# An antibody interface on ornithine cyclodeaminase

The target was ornithine cyclodeaminase, or possibly one domain of it, with the sequence: MKRHATAHWSGNLADGTGSLTTQSGALSDHAYSFKARFEDESGTSGTNPEELLAAAHAGCFTMQLSHLLAENGTPATDLDTKCIVSVEPKDGGGFEITRSALTLTAVVEGIEQDDFDAIADKAKNGCPMSVALGAIDITLGTQLQ

The starting binder was an antibody Fv with these heavy and light chains: VH: QVQLQESGPGLVAPSQSLSITCTVSGFSLTGSLMNWVRQPPGKGLEWLGMIYTKEIISYNSALKSRLSISKDNSKSQVFLKMNSLHTDDTARYYCARVLSRGRIYWGQGTTLTVSS VL: DIVLTQSPASLSASVGETVTITCRASGNIDDDLAWYQQKQGKSPQLLVYYADELGDGVPSRFSGSGSGTQYSLKINSLQPDDFGSYYCQHEDLFSLTFGGGTKLEIK

The two are predicted to dock like this:
Amino acid sequence: MKRHATAHWSGNLADGTGSLTTQSGALSDHAYSFKARFEDESGTSGTNPEELLAAAHAGCFTMQLSHLLAENGTPATDLDTKCIVSVEPKDGGGFEITRSALTLTAVVEGIEQDDFDAIADKAKNGCPMSVALGAIDITLGTQLQ
Amino acid sequence: QVQLQESGPGLVAPSQSLSITCTVSGFSLTGSLMNWVRQPPGKGLEWLGMIYTKEIISYNSALKSRLSISKDNSKSQVFLKMNSLHTDDTARYYCARVLSRGRIYWGQGTTLTVSS
Amino acid sequence: DIVLTQSPASLSASVGETVTITCRASGNIDDDLAWYQQKQGKSPQLLVYYADELGDGVPSRFSGSGSGTQYSLKINSLQPDDFGSYYCQHEDLFSLTFGGGTKLEIK
């Protein structure tokens, strides 16, 4: 199975603007810029590669966790995952992604805390996005309600 | 070996301007995030600003009207200028290269005294 | 802009004691907080990054903790070499914020 996306860009890095389009149309000529990516700490001025990666990781992890909890006989009622991707300066110049930090709040009836923790850790380590991101720090914090 | 060395005037009268140069070696200044930080005697650290490219420069908002940061990649030099000096600007001035995982390469710092 | 409020501003303690320094952020910083030690006449040295990860070569008697807006640095079994100033620091990619500092002095 293949999935694609396209990017268009006009201008220099600092003052230019771009757009992103995904195959599904989830993004359609959706704006992004260096200023929105690196100069707006609120992160609300447009999209950026880091938040798209965070969405992909959060989504991938949550689907994997849902599957593993069902296999355990304790399907989830609710899973809420936040992912924070960190971009930092690197030794050779430019930037690198250094961390993807997952925070999970879960409603899972009938599960013991120790079993939940083991299953959540298995999902973190085993989801395809975590495997693809194997060169960076991946962390998971959980709250079982 | 990464090195950062600040040089500046040492002593300046009030109302005049400060110019400090940071000369770096052991890494490419192109693509590096370079920062200026000062520390008044016996007081805490105060971030002044940073430069990534000639177009991407950030300043401490409280000092922005008096500050100018620039660089020359071919000379491996970063420059700090500060106008309208006060005695309160007396401090040790550092240049610093910021990297990942909390790593900061500091220069030795250069002391500025603002005095009549 | 994020403001870091560090407390206490100064602290006296004896060798062998355990101390805790706190840092409060004006908004959620998602564990993007570092702790630095500065000895008189020297540049700051990294202790902790990402709120709770020890820097390379940092003794395990140092530990960081916290989340959201509330962070702490704990120093177990103070050694003579631990006296100096401590700063918390938050980094956005193009800006730095430092706490006001904590001066740790020998009692």
């Amino acid at each position: 199975m293949k999935r694609h996306a396209t990017a268009h860009w006009s201008g220099n890095l600092a003052d230019g603007t771009g757009s992103l389009t995904t195959q599904s149309g989830a993004l359609s000529d959706h704006a992004y810029s260096f200023k929105a990516r690196f100069e707006d700490e609120s992160g609300t001025s447009g999209t950026n590669p880091e938040e798209l990666l965070a969405a992909a990781h959060a989504g991938c992890f949550t689907m994997q966790l849902s599957h593993l909890l069902a296999e355990n006989g304790t399907p989830a009622t609710d899973l809420d995952t936040k992912c924070i991707v960190s971009v930092e300066p690197k030794d050779g110049g430019g930037f690198e992604i250094t961390r993807s930090a997952l925070t999970l709040t879960a409603v899972v009836e009938g599960i013991e805390q120790d079993d939940f923790d083991a299953i959540a850790d298995k999902a973190k380590n085993g989801c395809p996005m975590s495997v693809a991101l194997g060169a960076i720090d991946i962390t998971l914090g959980t709250q079982l309600q | 070996q990464v090195q950062l060395q600040e040089s500046g005037p040492g002593l300046v009268a009030p109302s005049q301007s400060l110019s400090i140069t940071c000369t770096v070696s052991g890494f490419s200044l192109t693509g590096s995030l370079m920062n200026w930080v000062r520390q008044p005697p016996g007081k805490g650290l105060e971030w002044l600003g940073m430069i990534y490219t000639k177009e991407i420069i950030s300043y401490n908002s409280a000092l922005k009207s008096r500050l100018s940061i620039s660089k020359d990649n071919s000379k491996s030099q970063v420059f700090l200028k500060m106008n309208s000096l006060h005695t309160d600007d007396t401090a040790r001035y550092y240049c610093a290269r910021v990297l990942s995982r909390g790593r900061i390469y500091w220069g030795q710092g250069t002391t500025l005294t603002v005095s009549s | 802009d994020i403001v870091l409020t560090q407390s206490p501003a100064s602290l006296s303690a004896s060798v062998g004691e355990t101390v805790t320094i706190t840092c409060r952020a004006s908004g959620n910083i998602d564990d993007d907080l570092a702790w630095y030690q500065q000895k008189q006449g020297k540049s700051p040295q990294l202790l902790v990054y990402y709120a709770d990860e020890l820097g390379d070569g940092v003794p395990s008697r140092f530990s960081g903790s916290g989340s959201g807006t509330q962070y702490s640095l704990k120093i177990n079994s103070l050694q003579p070499d631990d006296f100096g100033s401590y700063y918390c620091q938050h980094e956005d990619l193009f800006s730095l914020t430092f706490g006001g500092g904590t001066k740790l002095e020998i009692k």

The site combined a strand face (target K82, I84, S86 to K90, G93 to F95 and R99), a helical patch (F34, F38 and E39) and loop residues (N12 to A14, E41 and D91). Numbering is sequential along each chain, not by an antibody scheme. Every structure and binding outcome described here was computed, and none was measured. Each design was compared with the parent sequence, the best one up to that point.

## Around target E88 and P89

The first design combined heavy L33H and R97T and was predicted to bind more weakly. Heavy L33 had rested on target P89 and F95, while heavy R97 hydrogen-bonded to the backbone of target D91. The variant could not be placed reliably. Histidine may suit a nonpolar patch poorly and threonine may be too short to reach, but their effects could not be separated.

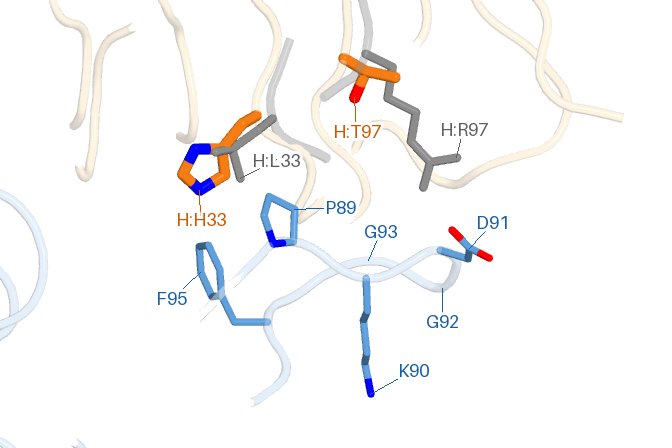
Heavy L33H and R97T are overlaid on the earlier pose near target P89, D91 and F95, with old side chains gray, new ones orange and target residues blue. The close-ups each come from a single predicted structure, whose polar contacts are dashed; some don't hold up in repeat predictions, and the text doesn't count them.

Light Y50F alone also gave weaker predicted binding. The tyrosine had lain against target E88 and R99 and hydrogen-bonded to E88 and T98. Phenylalanine lacks the hydroxyl, which may have mattered in this sequence background, although the new pose was uncertain.

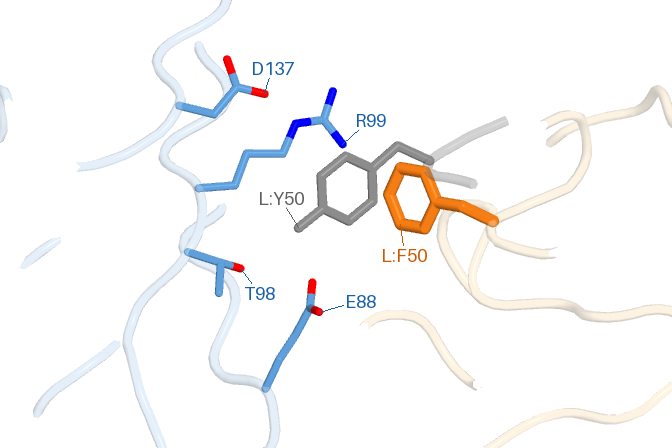
Light Y50F is shown with target E88, T98 and R99.

With heavy R101Y and light G55A, the antibody was predicted to bind worse. Heavy R101 had formed a backbone hydrogen bond to target E88 and a salt bridge with target D137, whereas light G55 had no lasting contact. Tyrosine cannot form that salt bridge, but without a dependable pose neither mutation could be blamed.

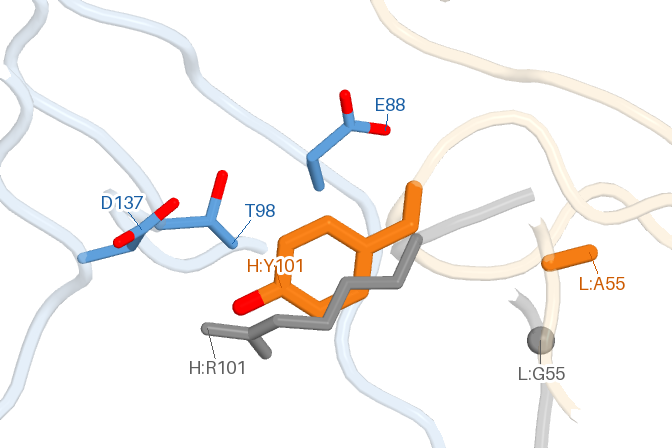
Heavy R101Y and light G55A are shown with target E88, T98 and D137.

Heavy L33F was predicted to bind more tightly and became the parent sequence. Phenylalanine kept the leucine's contacts with target P89 and F95 and also reached G94, suggesting that a broad nonpolar ring covered this patch more fully. Heavy Y52 now touched target G94, and light L93 touched target E88. The gain came despite heavy S100 losing its hydrogen bond to target E96 and light F94 leaving target E39 and F95.

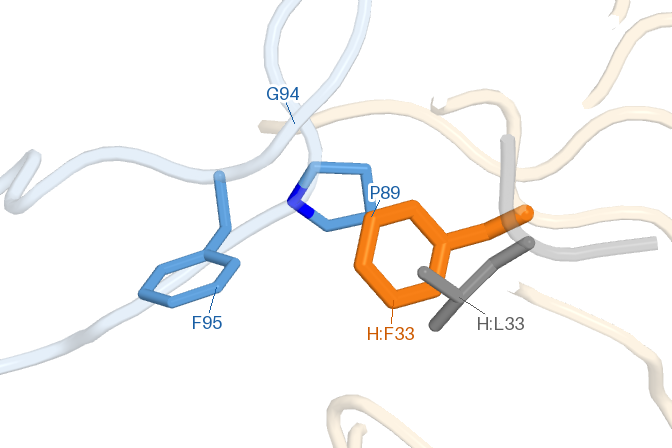
Heavy L33F is shown with target P89, G94 and F95.

## The aromatic patch and its acidic neighbours

Predicted binding was weaker after light F94K. The phenylalanine had sat against target F34 and F38, and the lysine variant had no well-defined pose. A charged amine was probably a poor partner for these rings, even with glutamates nearby.

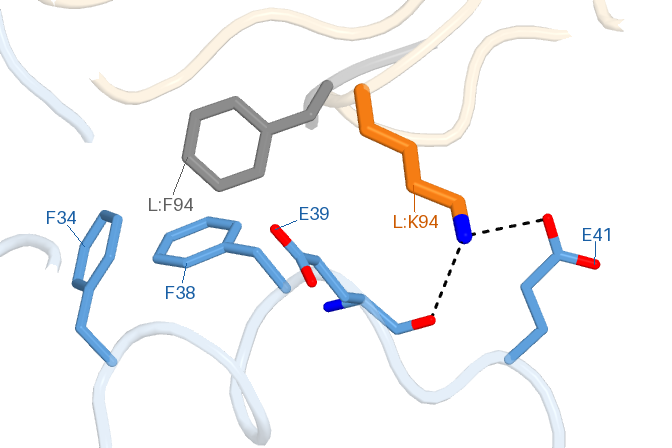
Light F94K is shown with target F34, F38, E39 and E41.

A design carrying heavy G102D and light H90I was predicted to bind far more weakly. Heavy G102 had only grazed target E88, and light H90 had hydrogen-bonded to target E41. The new arrangement was unresolved, but aspartate could have put like charges together, while an isoleucine side chain cannot form hydrogen bonds.

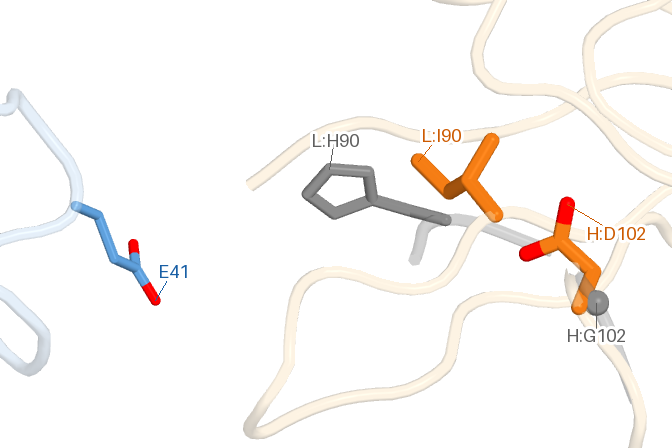
Light H90I and heavy G102D are shown with target E41.

Heavy Y52K with heavy L99K was likewise predicted to bind much worse. The tyrosine had covered target G94 and F95, and the leucine had brushed target P89, K90 and D91. No trustworthy pose emerged. Lost aromatic packing or added charge beside target K90 could each have contributed.

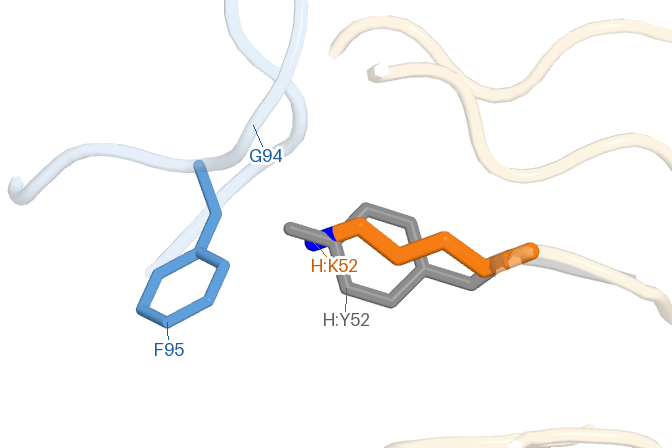
Heavy Y52K is overlaid on the earlier pose beside target G94 and F95.

Light D92N and F94I together gave stronger predicted binding, and both were carried forward. Light D92 had held a negative charge close to target E41. The neutral asparagine instead lay against E41 and hydrogen-bonded to the backbone of target F38. At light 94, isoleucine kept the contact with target F38 and exchanged F34 for E39, while light I2 also met target E41. Relief of repulsion was a plausible explanation, though neither mutation was tested alone.

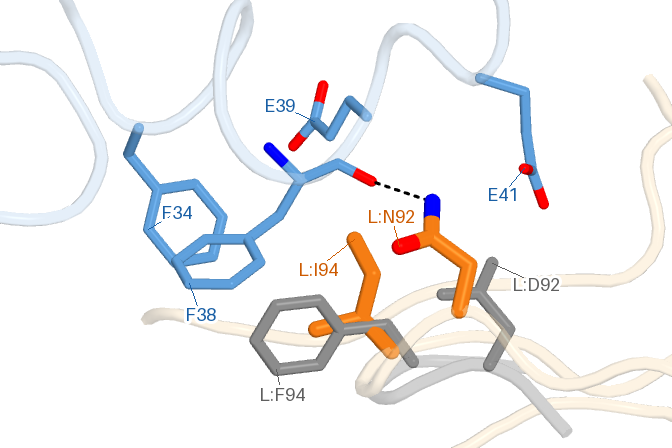
Light F94I and D92N are shown with target F34, F38, E39 and E41.

The pairing of heavy L99T and light Y50L was predicted to bind far worse. Heavy L99 had made only glancing contact with target E88 to D91, whereas light Y50 had packed against target E88 and R99 and hydrogen-bonded to E88 and T98. Leucine offers neither a flat ring nor a hydroxyl, but the unsettled pose and the second mutation left the cause open.

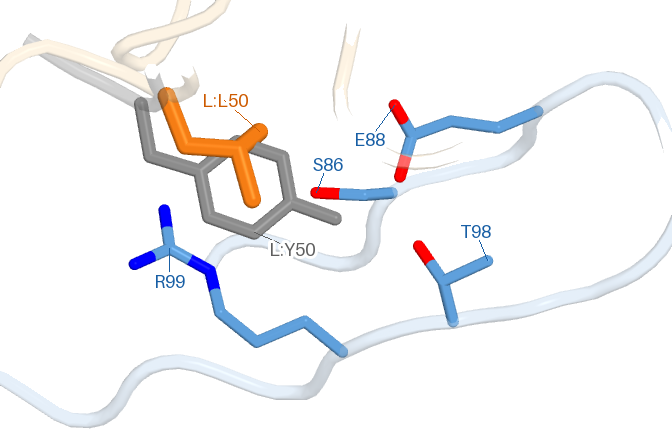
Light Y50L is overlaid on the earlier pose beside target S86, E88, T98 and R99.

Predicted binding was also much weaker with heavy R101T and light N92D. Threonine could not replace the arginine's salt bridge with target D137. Aspartate restored a negative charge where asparagine had touched target E41 and bonded to the F38 backbone. Renewed repulsion would fit the result, although no reliable pose confirmed it.

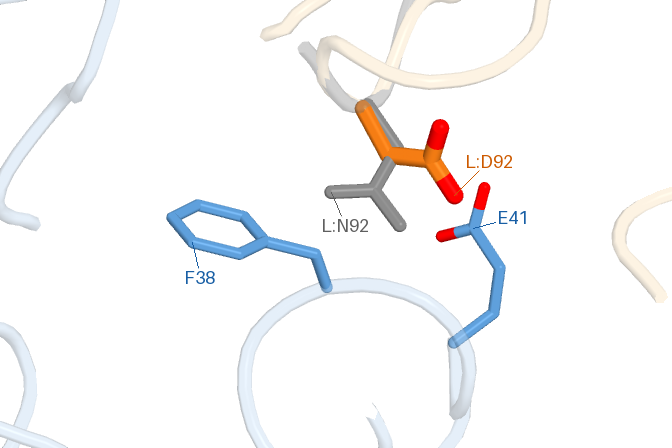
Light N92D is overlaid on the earlier pose beside target F38 and E41.

## The strand face and the surrounding loops

Heavy T53N combined with light Y50F was predicted to bind better, and this design became the parent sequence. Light F50 stayed against target E88 and R99 without the tyrosine's hydrogen bonds. Heavy 53 had no persistent contact before or after, but nearby heavy E55 now met target N12 and hydrogen-bonded to the backbones of L13 and A14. Heavy R101 lost its salt bridge with target D137.

Since light Y50F alone had been unfavourable, the hydroxyl's value appeared to depend on context. Heavy T53N may have repositioned its loop, but the parent sequence had also changed since that earlier test.

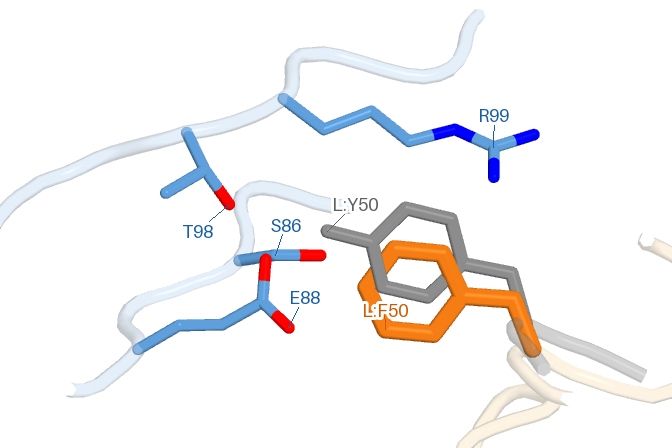
Light Y50F is shown with target S86, E88, T98 and R99.

The double mutation heavy F33Q and L99Q made predicted binding far weaker. Heavy F33 had covered target P89 and F95, and heavy L99 had lightly touched target P89 to D91. The variant's placement was doubtful. Like the earlier histidine at heavy 33, glutamine may have been too polar, though both were tested alongside another mutation.

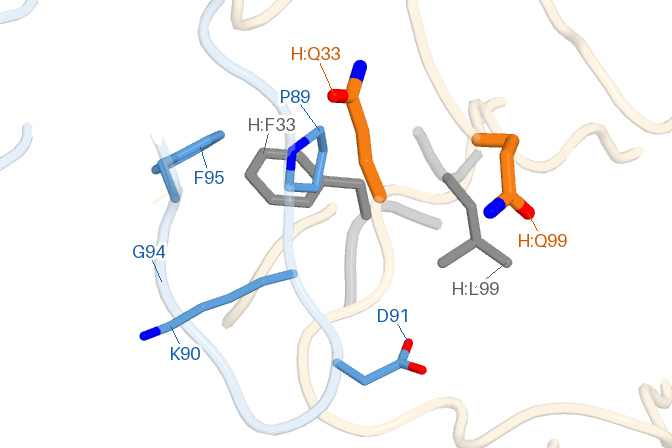
Heavy F33Q and L99Q are shown with target P89, K90, D91, G94 and F95.

Light D30I was predicted to bind more weakly. Isoleucine preserved the aspartate's contact with target I84 but gave up its salt bridge with target K82. Added contacts from light H90 and N92 to target E41 did not compensate, so the charge pair seemed worth more than extra nonpolar surface.

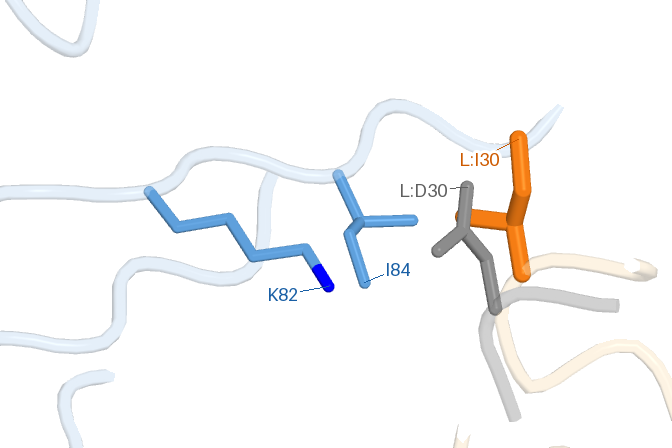
Light D30I is shown with target K82 and I84.

The design with light E53Q was predicted to bind worse. The glutamate had formed a salt bridge with target R99, whereas glutamine held no stable contact. Light N92 also lost its bond to the target F38 backbone, although heavy E55 and I56 gained contact with target L13. Because the two side chains are similar in size, the missing charge was the likely cause.

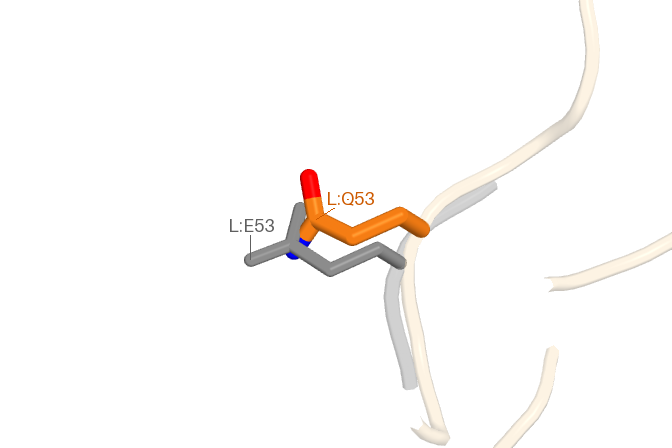
Light E53Q is shown with the old binder overlaid on the new pose and no target residue close enough to draw.

Light D52S left predicted binding about the same and was not kept. Neither residue engaged the target consistently, which suggested that this acid, unlike its neighbour light E53, contributed little.

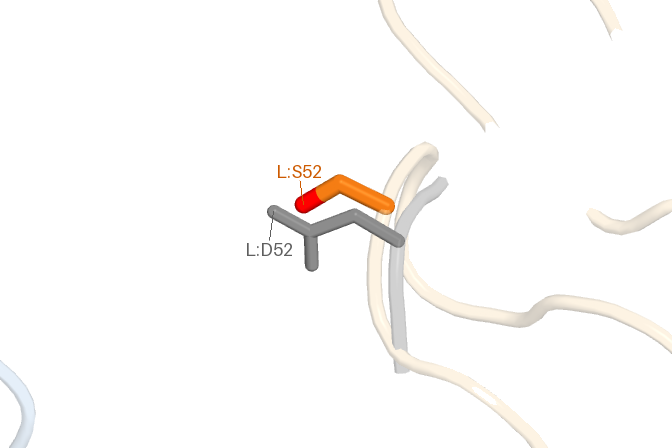
Light D52S is shown with no target residue close enough to draw.

With light G55A and E91R, the antibody was predicted to bind more tightly, and both mutations joined the parent sequence. Neither position made sustained contact before or after, so direct contacts did not explain the gain. Elsewhere, heavy I56 reached target L13, light F50 reached target S86, and light N92 hydrogen-bonded to target E41. Altered loop conformation or a less negative charge near this acidic site may have helped.

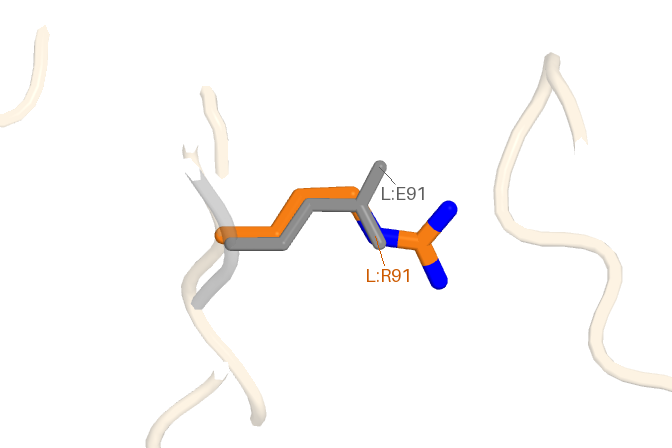
Light E91R is shown with no target residue close enough to draw.

Heavy L99F with light I94Y was predicted to bind far more weakly. At heavy 99, faint contacts with target P89 to D91 became packing against D91 alone. Light Y94 kept target F34 and F38 but lost E39, and heavy Y52 lost target F95. The larger rings may have displaced neighbouring loops, though their separate effects were unknown.

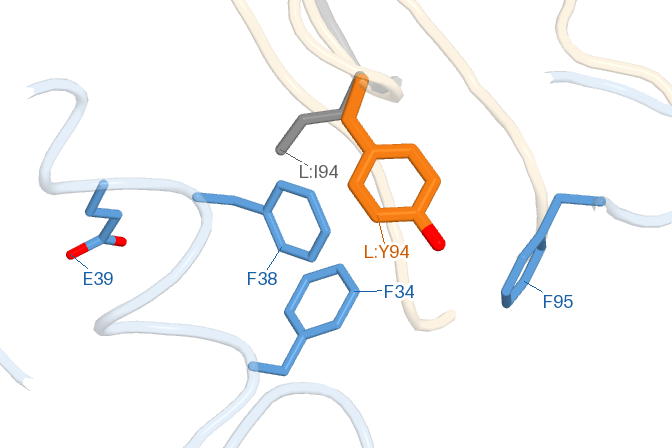
Light I94Y is shown with target F34, F38, E39 and F95.

## The interface as a whole

The best design carried heavy L33F and T53N with light Y50F, G55A, E91R, D92N and F94I. It had a confidently modelled interface and was predicted to bind far better than the starting antibody.

Its sequence was: VH: QVQLQESGPGLVAPSQSLSITCTVSGFSLTGSFMNWVRQPPGKGLEWLGMIYNKEIISYNSALKSRLSISKDNSKSQVFLKMNSLHTDDTARYYCARVLSRGRIYWGQGTTLTVSS VL: DIVLTQSPASLSASVGETVTITCRASGNIDDDLAWYQQKQGKSPQLLVYFADELADGVPSRFSGSGSGTQYSLKINSLQPDDFGSYYCQHRNLISLTFGGGTKLEIK

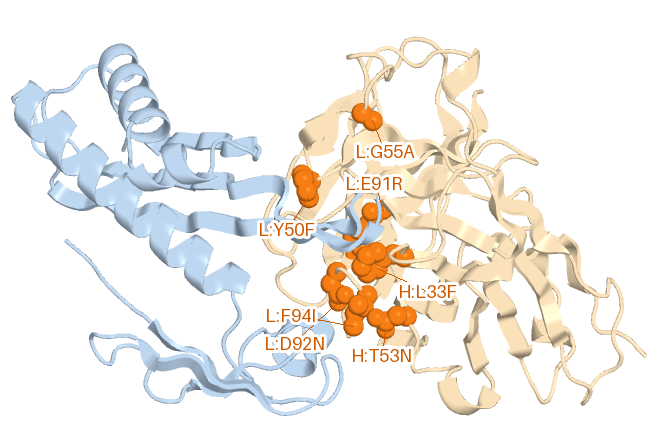
The whole final complex is shown with the target pale blue, the binder pale orange and side chains that differ from the start as orange spheres.

The predictions favoured nonpolar coverage of the target's P89, G94 and F95 patch by aromatic heavy F33 and Y52, supported by light L93. Against target F34 and F38 they favoured a hydrophobic residue at light 94, isoleucine in the best design. Light 50 suited a ring against target E88 and R99, with the hydroxyl dispensable in the later background.

Around this core, the models favoured acids at light 30 and 53 for target K82 and R99, and the hydrogen-bonding light H90 and neutral N92 beside target E41. The best design also held target D91 with heavy R97 and R103, bonded to target E88 through the backbone of heavy R101, and reached the target's N12 to A14 loop with heavy E55 and I56.

The clearest changes to avoid were lysine at light 94 and removal of either acid at light 30 or 53. Paired mutations argued more tentatively against polar residues at heavy 33, lysine at heavy 52, acids facing target E41 or E88, and replacing heavy L99 or R101.